Engineer: The target is a GNAT family acetyltransferase from Victivallales, possibly just one domain, and the binder is a nanobody.

Target sequence: MNSNSVEYRELSVISPEMTEEMTELYRQAGWLAPEESGAFIPRAMAGSTVALGVFDGSRLIGMGRAVSDGVSDAYIQDIAVSPDYRKRGIGGEIVRHIVAALRARGIDWIGLVGEPGTEHFYEELGFTRKPGYTLWKL

Starting nanobody: QVQLQESGGGLVQAGGSLRLSCAASGNINSDMLMGWYRQAPGKEREFVAGIYLGMPFYADSVKGRFTISRDNAKNTVYLQMNSLKPEDTAVYYCAAWDFDDNYDYWGQGTQVTVSS

Backbone model:
């Protein structure tokens, strides 16, 4: 089983080794410059209502998280898959696993900001595009 | 249409263990979210543990004490409850949710009573 044998795990504690693997995923996604530290990652994951890792053996090859107050809305963010593992449906399965974990906790208003060009991807997962909304960053 | 039947509840002393089973029948599939919820008298129903495509997840109050598992061949979900406390006393419900159909299915519940 050499192509689809990845394991999805909800994460509680982020080890130093996992922090380094996640830092690389952030860099590969363009969210961290090569010189920027990933030291924030353990606290970001600990503050997330759901933090999920995807593993090939012991190697972390994908991740995602959702932030919520646990009682109202949740937002999915930081969905990343190692370049060597892309185009295998793993990104969609990360989202499906996060949604399952959120719904089990009673959260059913679930949003995200999709990168341009990902509209079909999220529609296939059952999300509805909300036209007229814009992302504002300080 | 999915039917869920819980079993394994009962009376146990604090520190003890119980194993709950939830047998599923009907139009069940492997990508349903399945899980356990509980309701103590006078409280709202709360999430205990869930499993989706082999990934377990837990409420903070039960992490390290409870283990959820699924036997796909038997269409059965288990909740192994160890180190039980009086505050674990509740009716435990099995539930299933179909991601594609957005349905919720519930069992009738099984009583777990933990005496001090």
């Amino acid at each position: 089983m050499n192509s689809n044998s990845v394991e999805y795990r909800e994460l509680s504690v982020i080890s130093p080794e996992m922090t380094e693997e996640m830092t690389e995923l952030y860099r590969q996604a363009g969210w961290l410059a090569p010189e920027e530290s990933g030291a924030f990652i353990p606290r970001a994951m600990a503050g997330s209502t759901v933090a999920l890792g995807v593993f090939d053996g012991s190697r972390l090859i994908g991740m995602g998280r959702a932030v919520s107050d646990g009682v109202s809305d949740a937002y999915i963010q930081d969905i990343a898959v190692s370049p060597d593992y892309r185009k295998r449906g793993i990104g969609g399965e990360i989202v499906r696993h996060i949604v399952a974990a959120l719904r089990a906790r009673g959260i059913d208003w679930i949003g995200l900001v999709g990168e341009p060009g990902t509209e079909h991807f999220y529609e296939e997962l059952g999300f509805t595009r909300k036209p007229g909304y814009t992302l504002w960053k300080l | 249409q999915v039917q869920l039947q819980e079993s394994g509840g009962g009376l146990v002393q604090a520190g003890g263990s119980l194993r709950l089973s939830c047998a599923a029948s009907g139009n069940i599939n492997s990508d349903m979210l399945m899980g356990w919820y509980r309701q103590a008298p006078g409280k709202e129903r709360e999430f205990v543990a869930g499993i989706y495509l082999g990934m377990p997840f837990y409420a903070d109050s039960v992490k390290g004490r409870f283990t959820i598992s699924r036997d796909n061949a038997k269409n059965t979900v288990y909740l192994q409850m160890n180190s039980l406390k009086p505050e674990d006393t509740a009716v435990y419900y099995c539930a299933a949710w179909d991601f594609d159909d957005n349905y919720d299915y519930w069992g009738q519940g099984t009583q777990v009573t933990v005496s001090s």

Where is the site?

Analyst: Mainly on a helical stretch from target Glu93 to Arg105, where Ala100, Ala101 and Ala104 lie among Arg96, His97, Val99 and Arg103. The target's strands add Tyr8, Arg9, Glu10 and Leu52. Numbering is sequential along each chain, not an antibody scheme. Every structure and outcome here is computed, not measured.

Engineer: What happens with binder Met55 to Phe, in CDR2?

Analyst: Predicted binding is greatly reduced. Met55 lies against target Tyr8, Arg9, Leu52 and His97, spanning strands and helix. With Phe, the nanobody has no reliable placement, perhaps because a rigid ring fits this junction poorly.

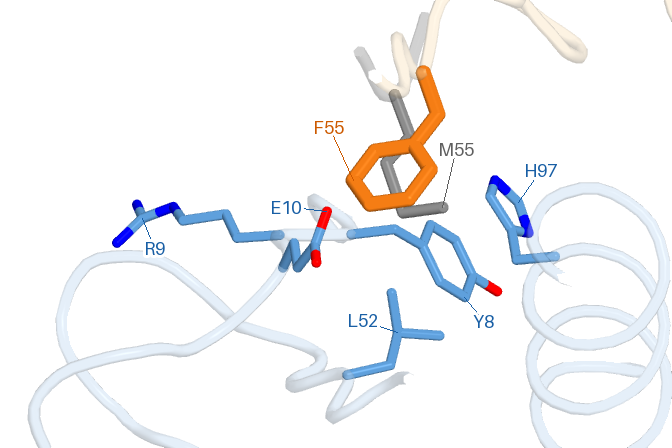
Binder Met55 to Phe near target Tyr8, Arg9, Leu52 and His97, with the old side chain gray, the new one orange and target residues blue. In every panel, a dashed line is a polar contact in that particular model; the text goes by what most predictions agree on, which may be fewer bonds.

Engineer: And binder Tyr52 to Asn, in the same loop?

Analyst: It ranks far worse. Tyr52 covers target Arg96, His97 and Ala100, and the variant's position is uncertain. Asn is probably too small to replace that aromatic surface.

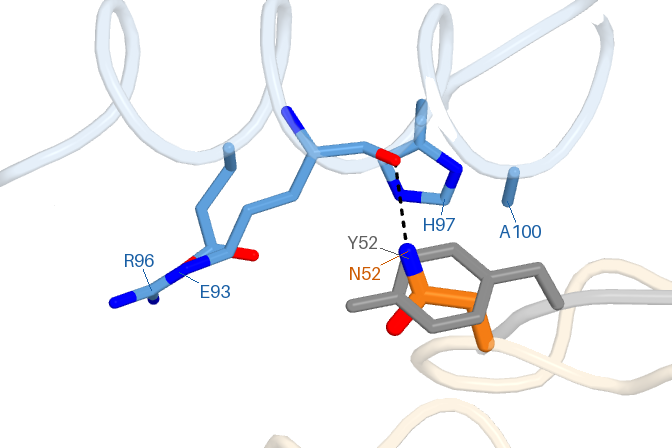
Binder Tyr52 to Asn, with target Glu93, Arg96, His97 and Ala100.

Engineer: What about binder Tyr52 to Gln together with Met55 to Ser?

Analyst: The pair is far less likely to bind, by the model. Both original residues touch target His97, and no dependable complex emerges without them. Lost nonpolar surface is a plausible cause, though their effects can't be separated.

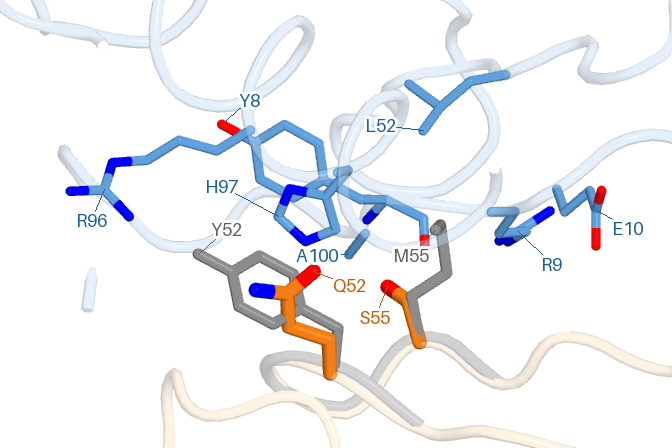
Binder Tyr52 to Gln and Met55 to Ser, overlaid on the parent's pose, with target Tyr8, Leu52, Arg96 and His97.

Engineer: In CDR3, how does binder Asn102 to Val do?

Analyst: Predicted binding falls sharply. Asn102 hydrogen-bonds to target Arg103, which a Val side chain cannot do. That loss or a changed loop shape may be responsible, but the modelled complex is too uncertain to tell.

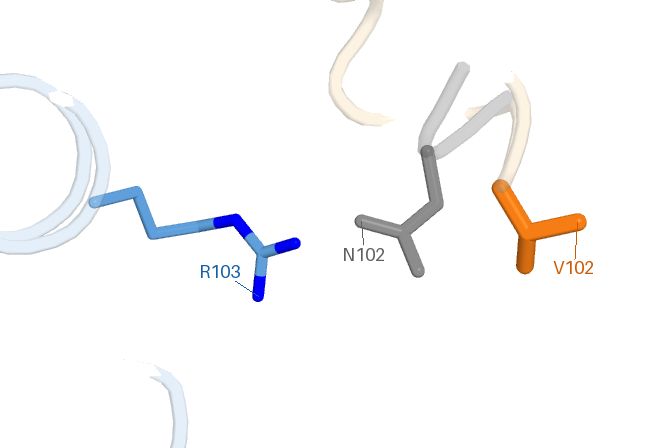
Binder Asn102 to Val beside target Arg103.

Engineer: Suppose the binder takes Met55 to Leu and, in CDR3, Phe99 to Leu.

Analyst: That ranks far below the parent. Met55 reaches the target's strands, while Phe99 rests on target Arg96 and Val99. Both stay hydrophobic, yet no clear binding mode appears. This round alone can't assign blame.

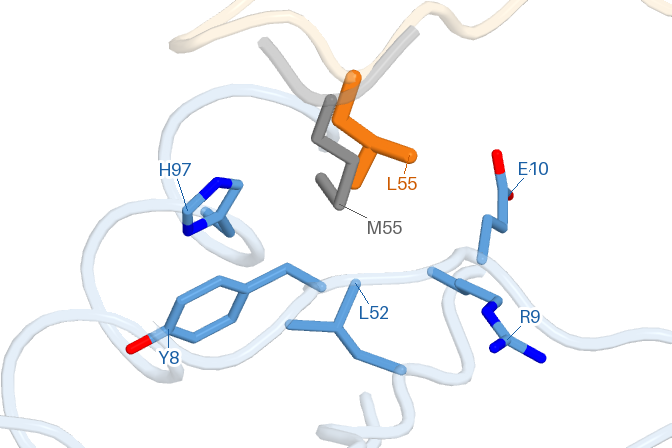
Binder Met55 to Leu, with target Tyr8, Arg9, Leu52 and His97.

Engineer: What does binder Asp104 to Tyr do?

Analyst: It makes binding much less likely, by the model. This CDR3 aspartate forms a salt bridge with target Arg103. Tyr removes the charge and adds bulk, either of which could explain why the variant lacks a credible placement.

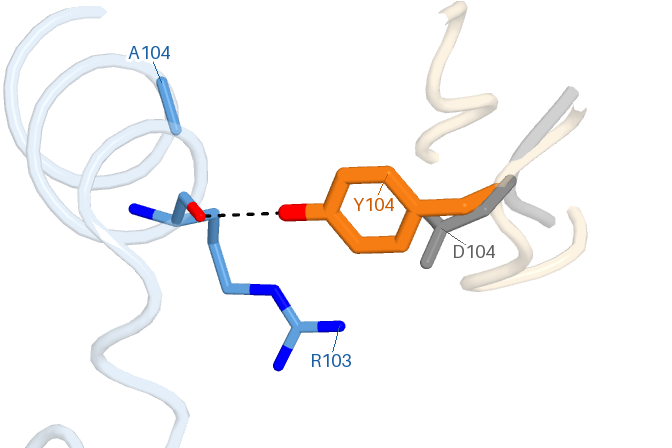
Binder Asp104 to Tyr near target Arg103 and Ala104.

Engineer: And binder Phe57 to Tyr, paired with Phe99 to Leu?

Analyst: Predicted binding is heavily reduced, so the starting design remains the parent. Phe57, in CDR2, lies over target Ala100, Ala101 and Ala104. A hydroxyl might be costly to bury there, but with two substitutions and no trustworthy structure, that is conjecture.

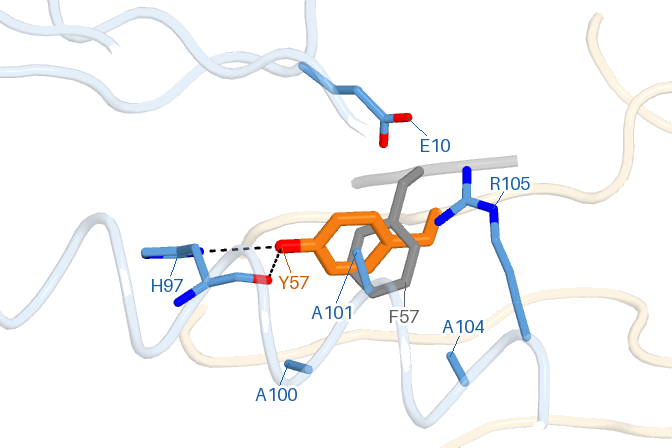
Binder Phe57 to Tyr, with target Ala100, Ala101 and Ala104.

Engineer: What about binder Phe99 to Leu alone?

Analyst: It ranks better and becomes the parent. The side chain's contacts move from target Arg96 and Val99 to Ala100 and Arg103, suggesting that Leu fits the helix more easily. This also points to the substitutions at binder Met55 and Phe57 as the likely trouble in those pairs.

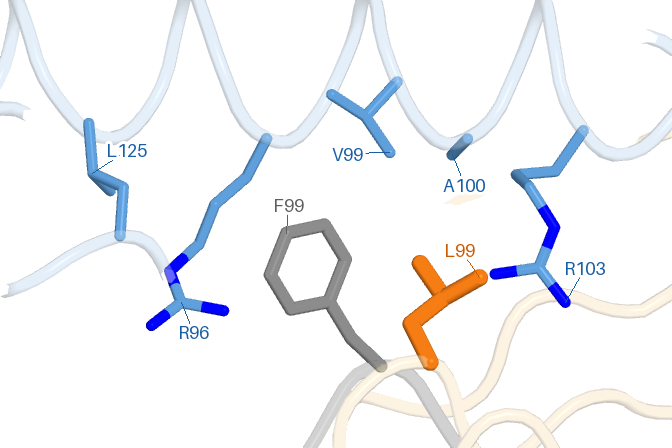
Binder Phe99 to Leu among target Arg96, Val99, Ala100 and Arg103.

Engineer: How does binder Pro56 to His fare, in CDR2?

Analyst: It is far less likely to bind, by the model. Pro56 only grazes target Glu10, so contacts don't explain why the variant finds no settled position. Proline may support the loop's shape.

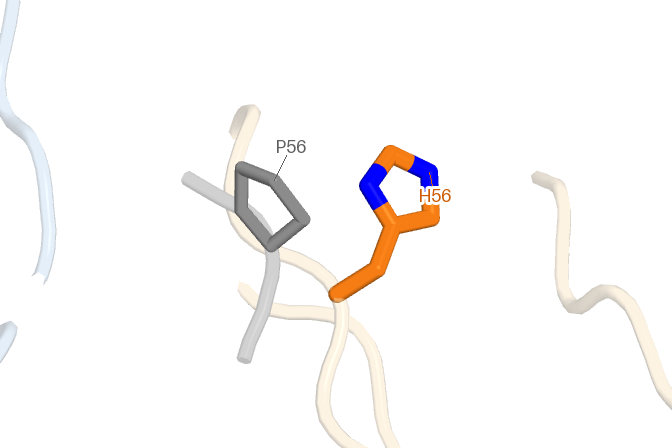
Binder Pro56 to His, with no target residue near enough to draw.

Engineer: And binder Leu53 to Arg, also in CDR2?

Analyst: Predicted binding is improved, and Arg53 is carried forward. It keeps Leu's contact with target His97 and adds a salt bridge to Glu93. That attraction seems to outweigh having the target's positive Arg96 nearby.

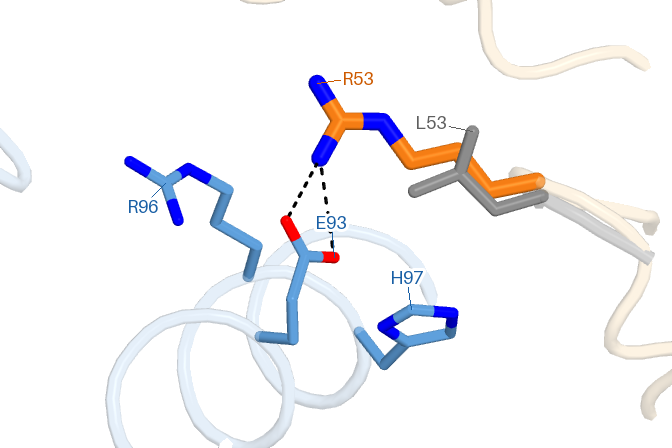
Binder Leu53 to Arg, with target Glu93, Arg96 and His97.

Engineer: On this parent, what comes of binder Met55 to Phe?

Analyst: It ranks far worse here too. Phe retains Met's partners, target Tyr8, Arg9, Leu52 and His97, and adds Glu10, which also gains a salt bridge with binder Lys63. These contacts don't account for the drop, and they show that touching more need not help.

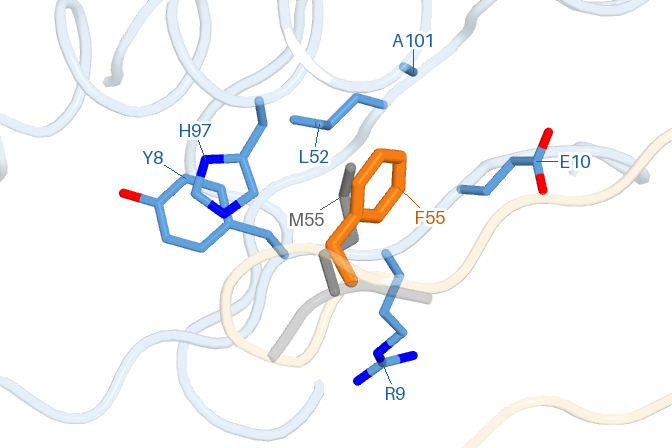
Binder Met55 to Phe among target Tyr8, Arg9, Glu10, Leu52 and His97.

Engineer: What about binder Arg53 to Glu with Asp100 to Thr?

Analyst: Together they greatly reduce predicted binding, leaving no convincing complex. Arg53 pairs with target Glu93, whereas Asp100, in CDR3, has no consistent contact in this parent. Repulsion between the two glutamates is a reasonable guess, though neither substitution is isolated.

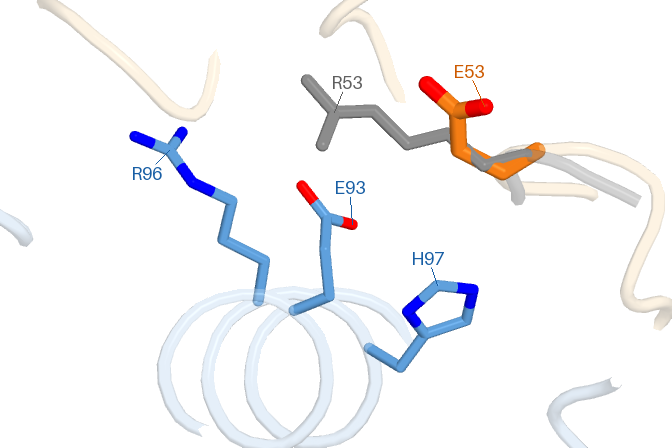
Binder Arg53 to Glu near target Glu93, Arg96 and His97.

Engineer: In CDR1, what does binder Leu33 to Val do?

Analyst: The variant is more likely to bind, by the model, and is the new parent. Leu33 sits against target Ala100 and Ala104, while Val only brushes Ala100. However, binder Trp97 gains contact with target Arg103 and Ala104, and binder Leu99 shifts its packing from target Arg103 to Arg96. The shorter side chain may give CDR3 room to settle.

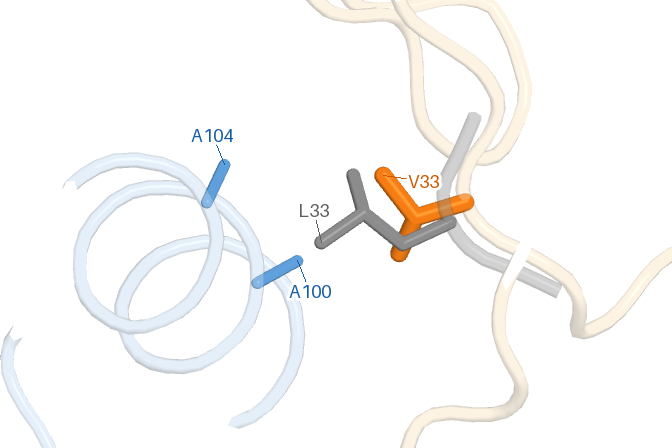
Binder Leu33 to Val, with target Ala100 and Ala104.

Engineer: And binder Tyr52 to Lys?

Analyst: Predicted binding drops steeply. The ring over target Arg96, His97 and Ala100 is gone, and the nanobody can't be placed reliably. Lys may repel Arg96, but neutral Asn also ranks poorly, so losing the ring is the likelier common cause.

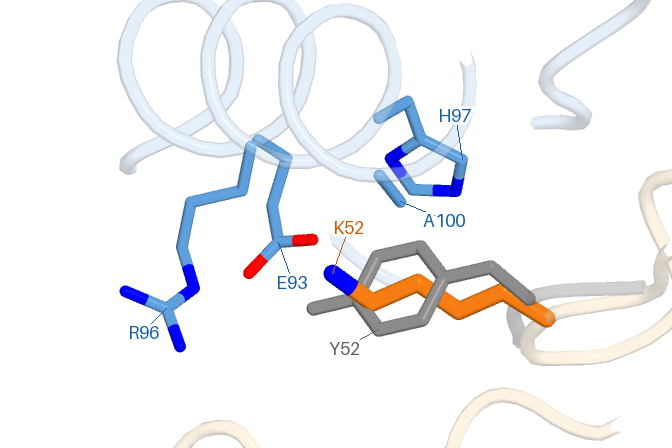
Binder Tyr52 to Lys, overlaid on the parent's pose, with target Glu93, Arg96, His97 and Ala100.

Engineer: How about binder Asp98 to Gln, in CDR3?

Analyst: Predicted binding is essentially unchanged, and the parent stays. Either residue only skims target Arg103, so this charge appears to matter little.

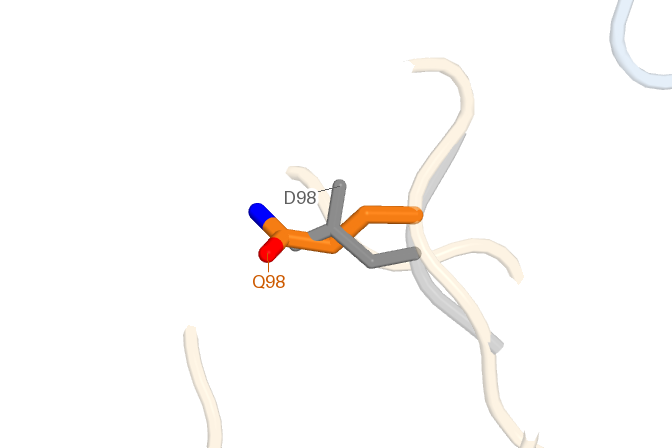
Binder Asp98 to Gln, with no target residue close enough to show.

Engineer: What follows from binder Leu99 to Tyr?

Analyst: It ranks worse. Tyr keeps the contacts with target Arg96 and Val99 and the backbone hydrogen bond to Arg103, but loses Ala100. As with Phe, an aromatic ring seems to suit this spot less well than Leu.

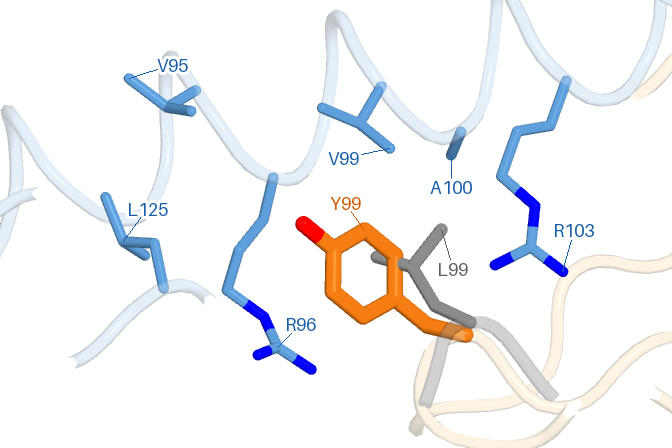
Binder Leu99 to Tyr among target Arg96, Val99, Ala100 and Arg103.

Engineer: And binder Asp101 to Glu with Asn102 to Gln, both in CDR3?

Analyst: That ranks about level with the parent, and neither is kept. Asp101's backbone hydrogen bond with target Arg103 gives way to a glancing contact, and Asn102's now faint touch on Arg103 disappears. Neither interaction looks essential in this parent.

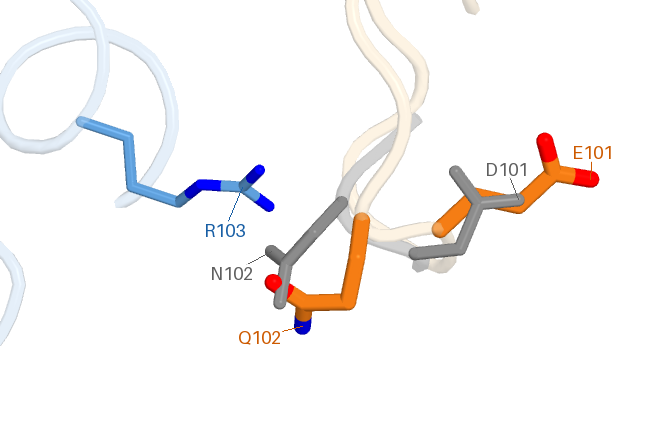
Binder Asp101 to Glu and Asn102 to Gln beside target Arg103.

Engineer: What about binder Trp97 to Phe with Asp101 to Gly, in the same loop?

Analyst: Predicted binding improves, and both are kept. Phe meets target Arg103 and Ala104 as Trp does. Gly101 loses the backbone hydrogen bond with Arg103, and a salt bridge from binder Asp100 to target Arg96, present in this parent, also goes. The contacts leave the gain unexplained, and neither substitution can be credited alone.

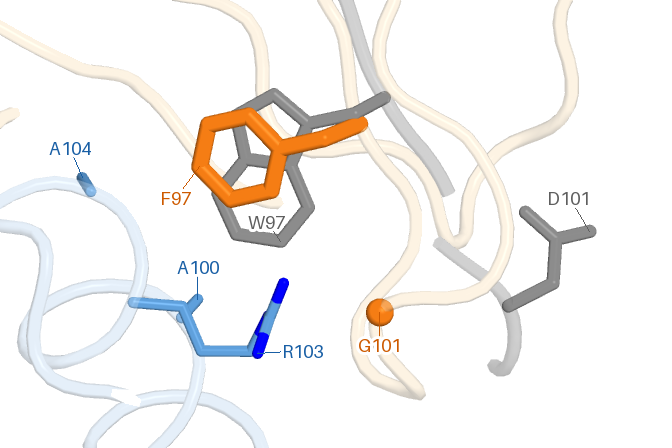
Binder Trp97 to Phe and Asp101 to Gly, with target Ala100, Arg103 and Ala104.

Engineer: Which design is best overall?

Analyst: That one, which ranks far better than the start and has a confidently predicted interface. It carries Leu33 to Val, Leu53 to Arg, Trp97 to Phe, Phe99 to Leu and Asp101 to Gly.

Final nanobody: QVQLQESGGGLVQAGGSLRLSCAASGNINSDMVMGWYRQAPGKEREFVAGIYRGMPFYADSVKGRFTISRDNAKNTVYLQMNSLKPEDTAVYYCAAFDLDGNYDYWGQGTQVTVSS

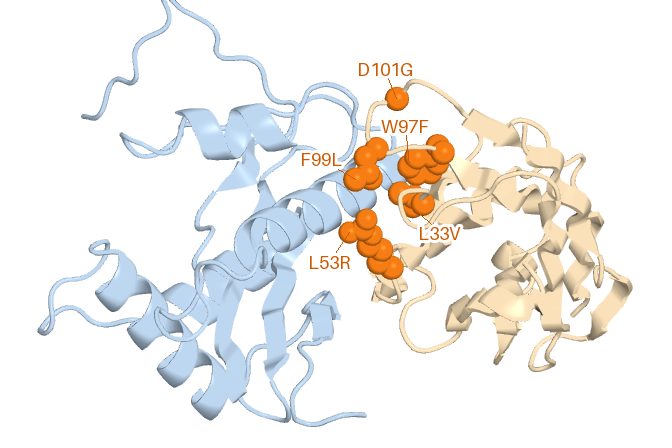
The whole final complex, with the target pale blue, the binder pale orange and side chains that differ from the start as orange spheres.

Engineer: So what does this target want from a binder?

Analyst: The predictions favor well-sized nonpolar cover for its alanine-rich helix. Binder Tyr52 lies over target Arg96, His97 and Ala100, binder Phe57 over Ala101 and Ala104, and binder Phe97 over Arg103 and Ala104. In the unvaried framework, Phe47 meets target Ala104 and Arg105, and Tyr37 hydrogen-bonds to Ala104's backbone.

They also favor flexible Met at binder position 55, between the target's strands and helix, and Arg at 53 to pair with target Glu93. Smaller can be better: on the binder, Val outranks Leu at 33, and Leu outranks Phe and Tyr at 99.

The model argues against replacing binder Tyr52, Met55 or Pro56 and, on evidence from paired substitutions only, against Tyr at 57 or Glu at 53. Binder Asn102 to Val and Asp104 to Tyr are strongly disfavored in the starting design, although neither position is among the final design's main contacts.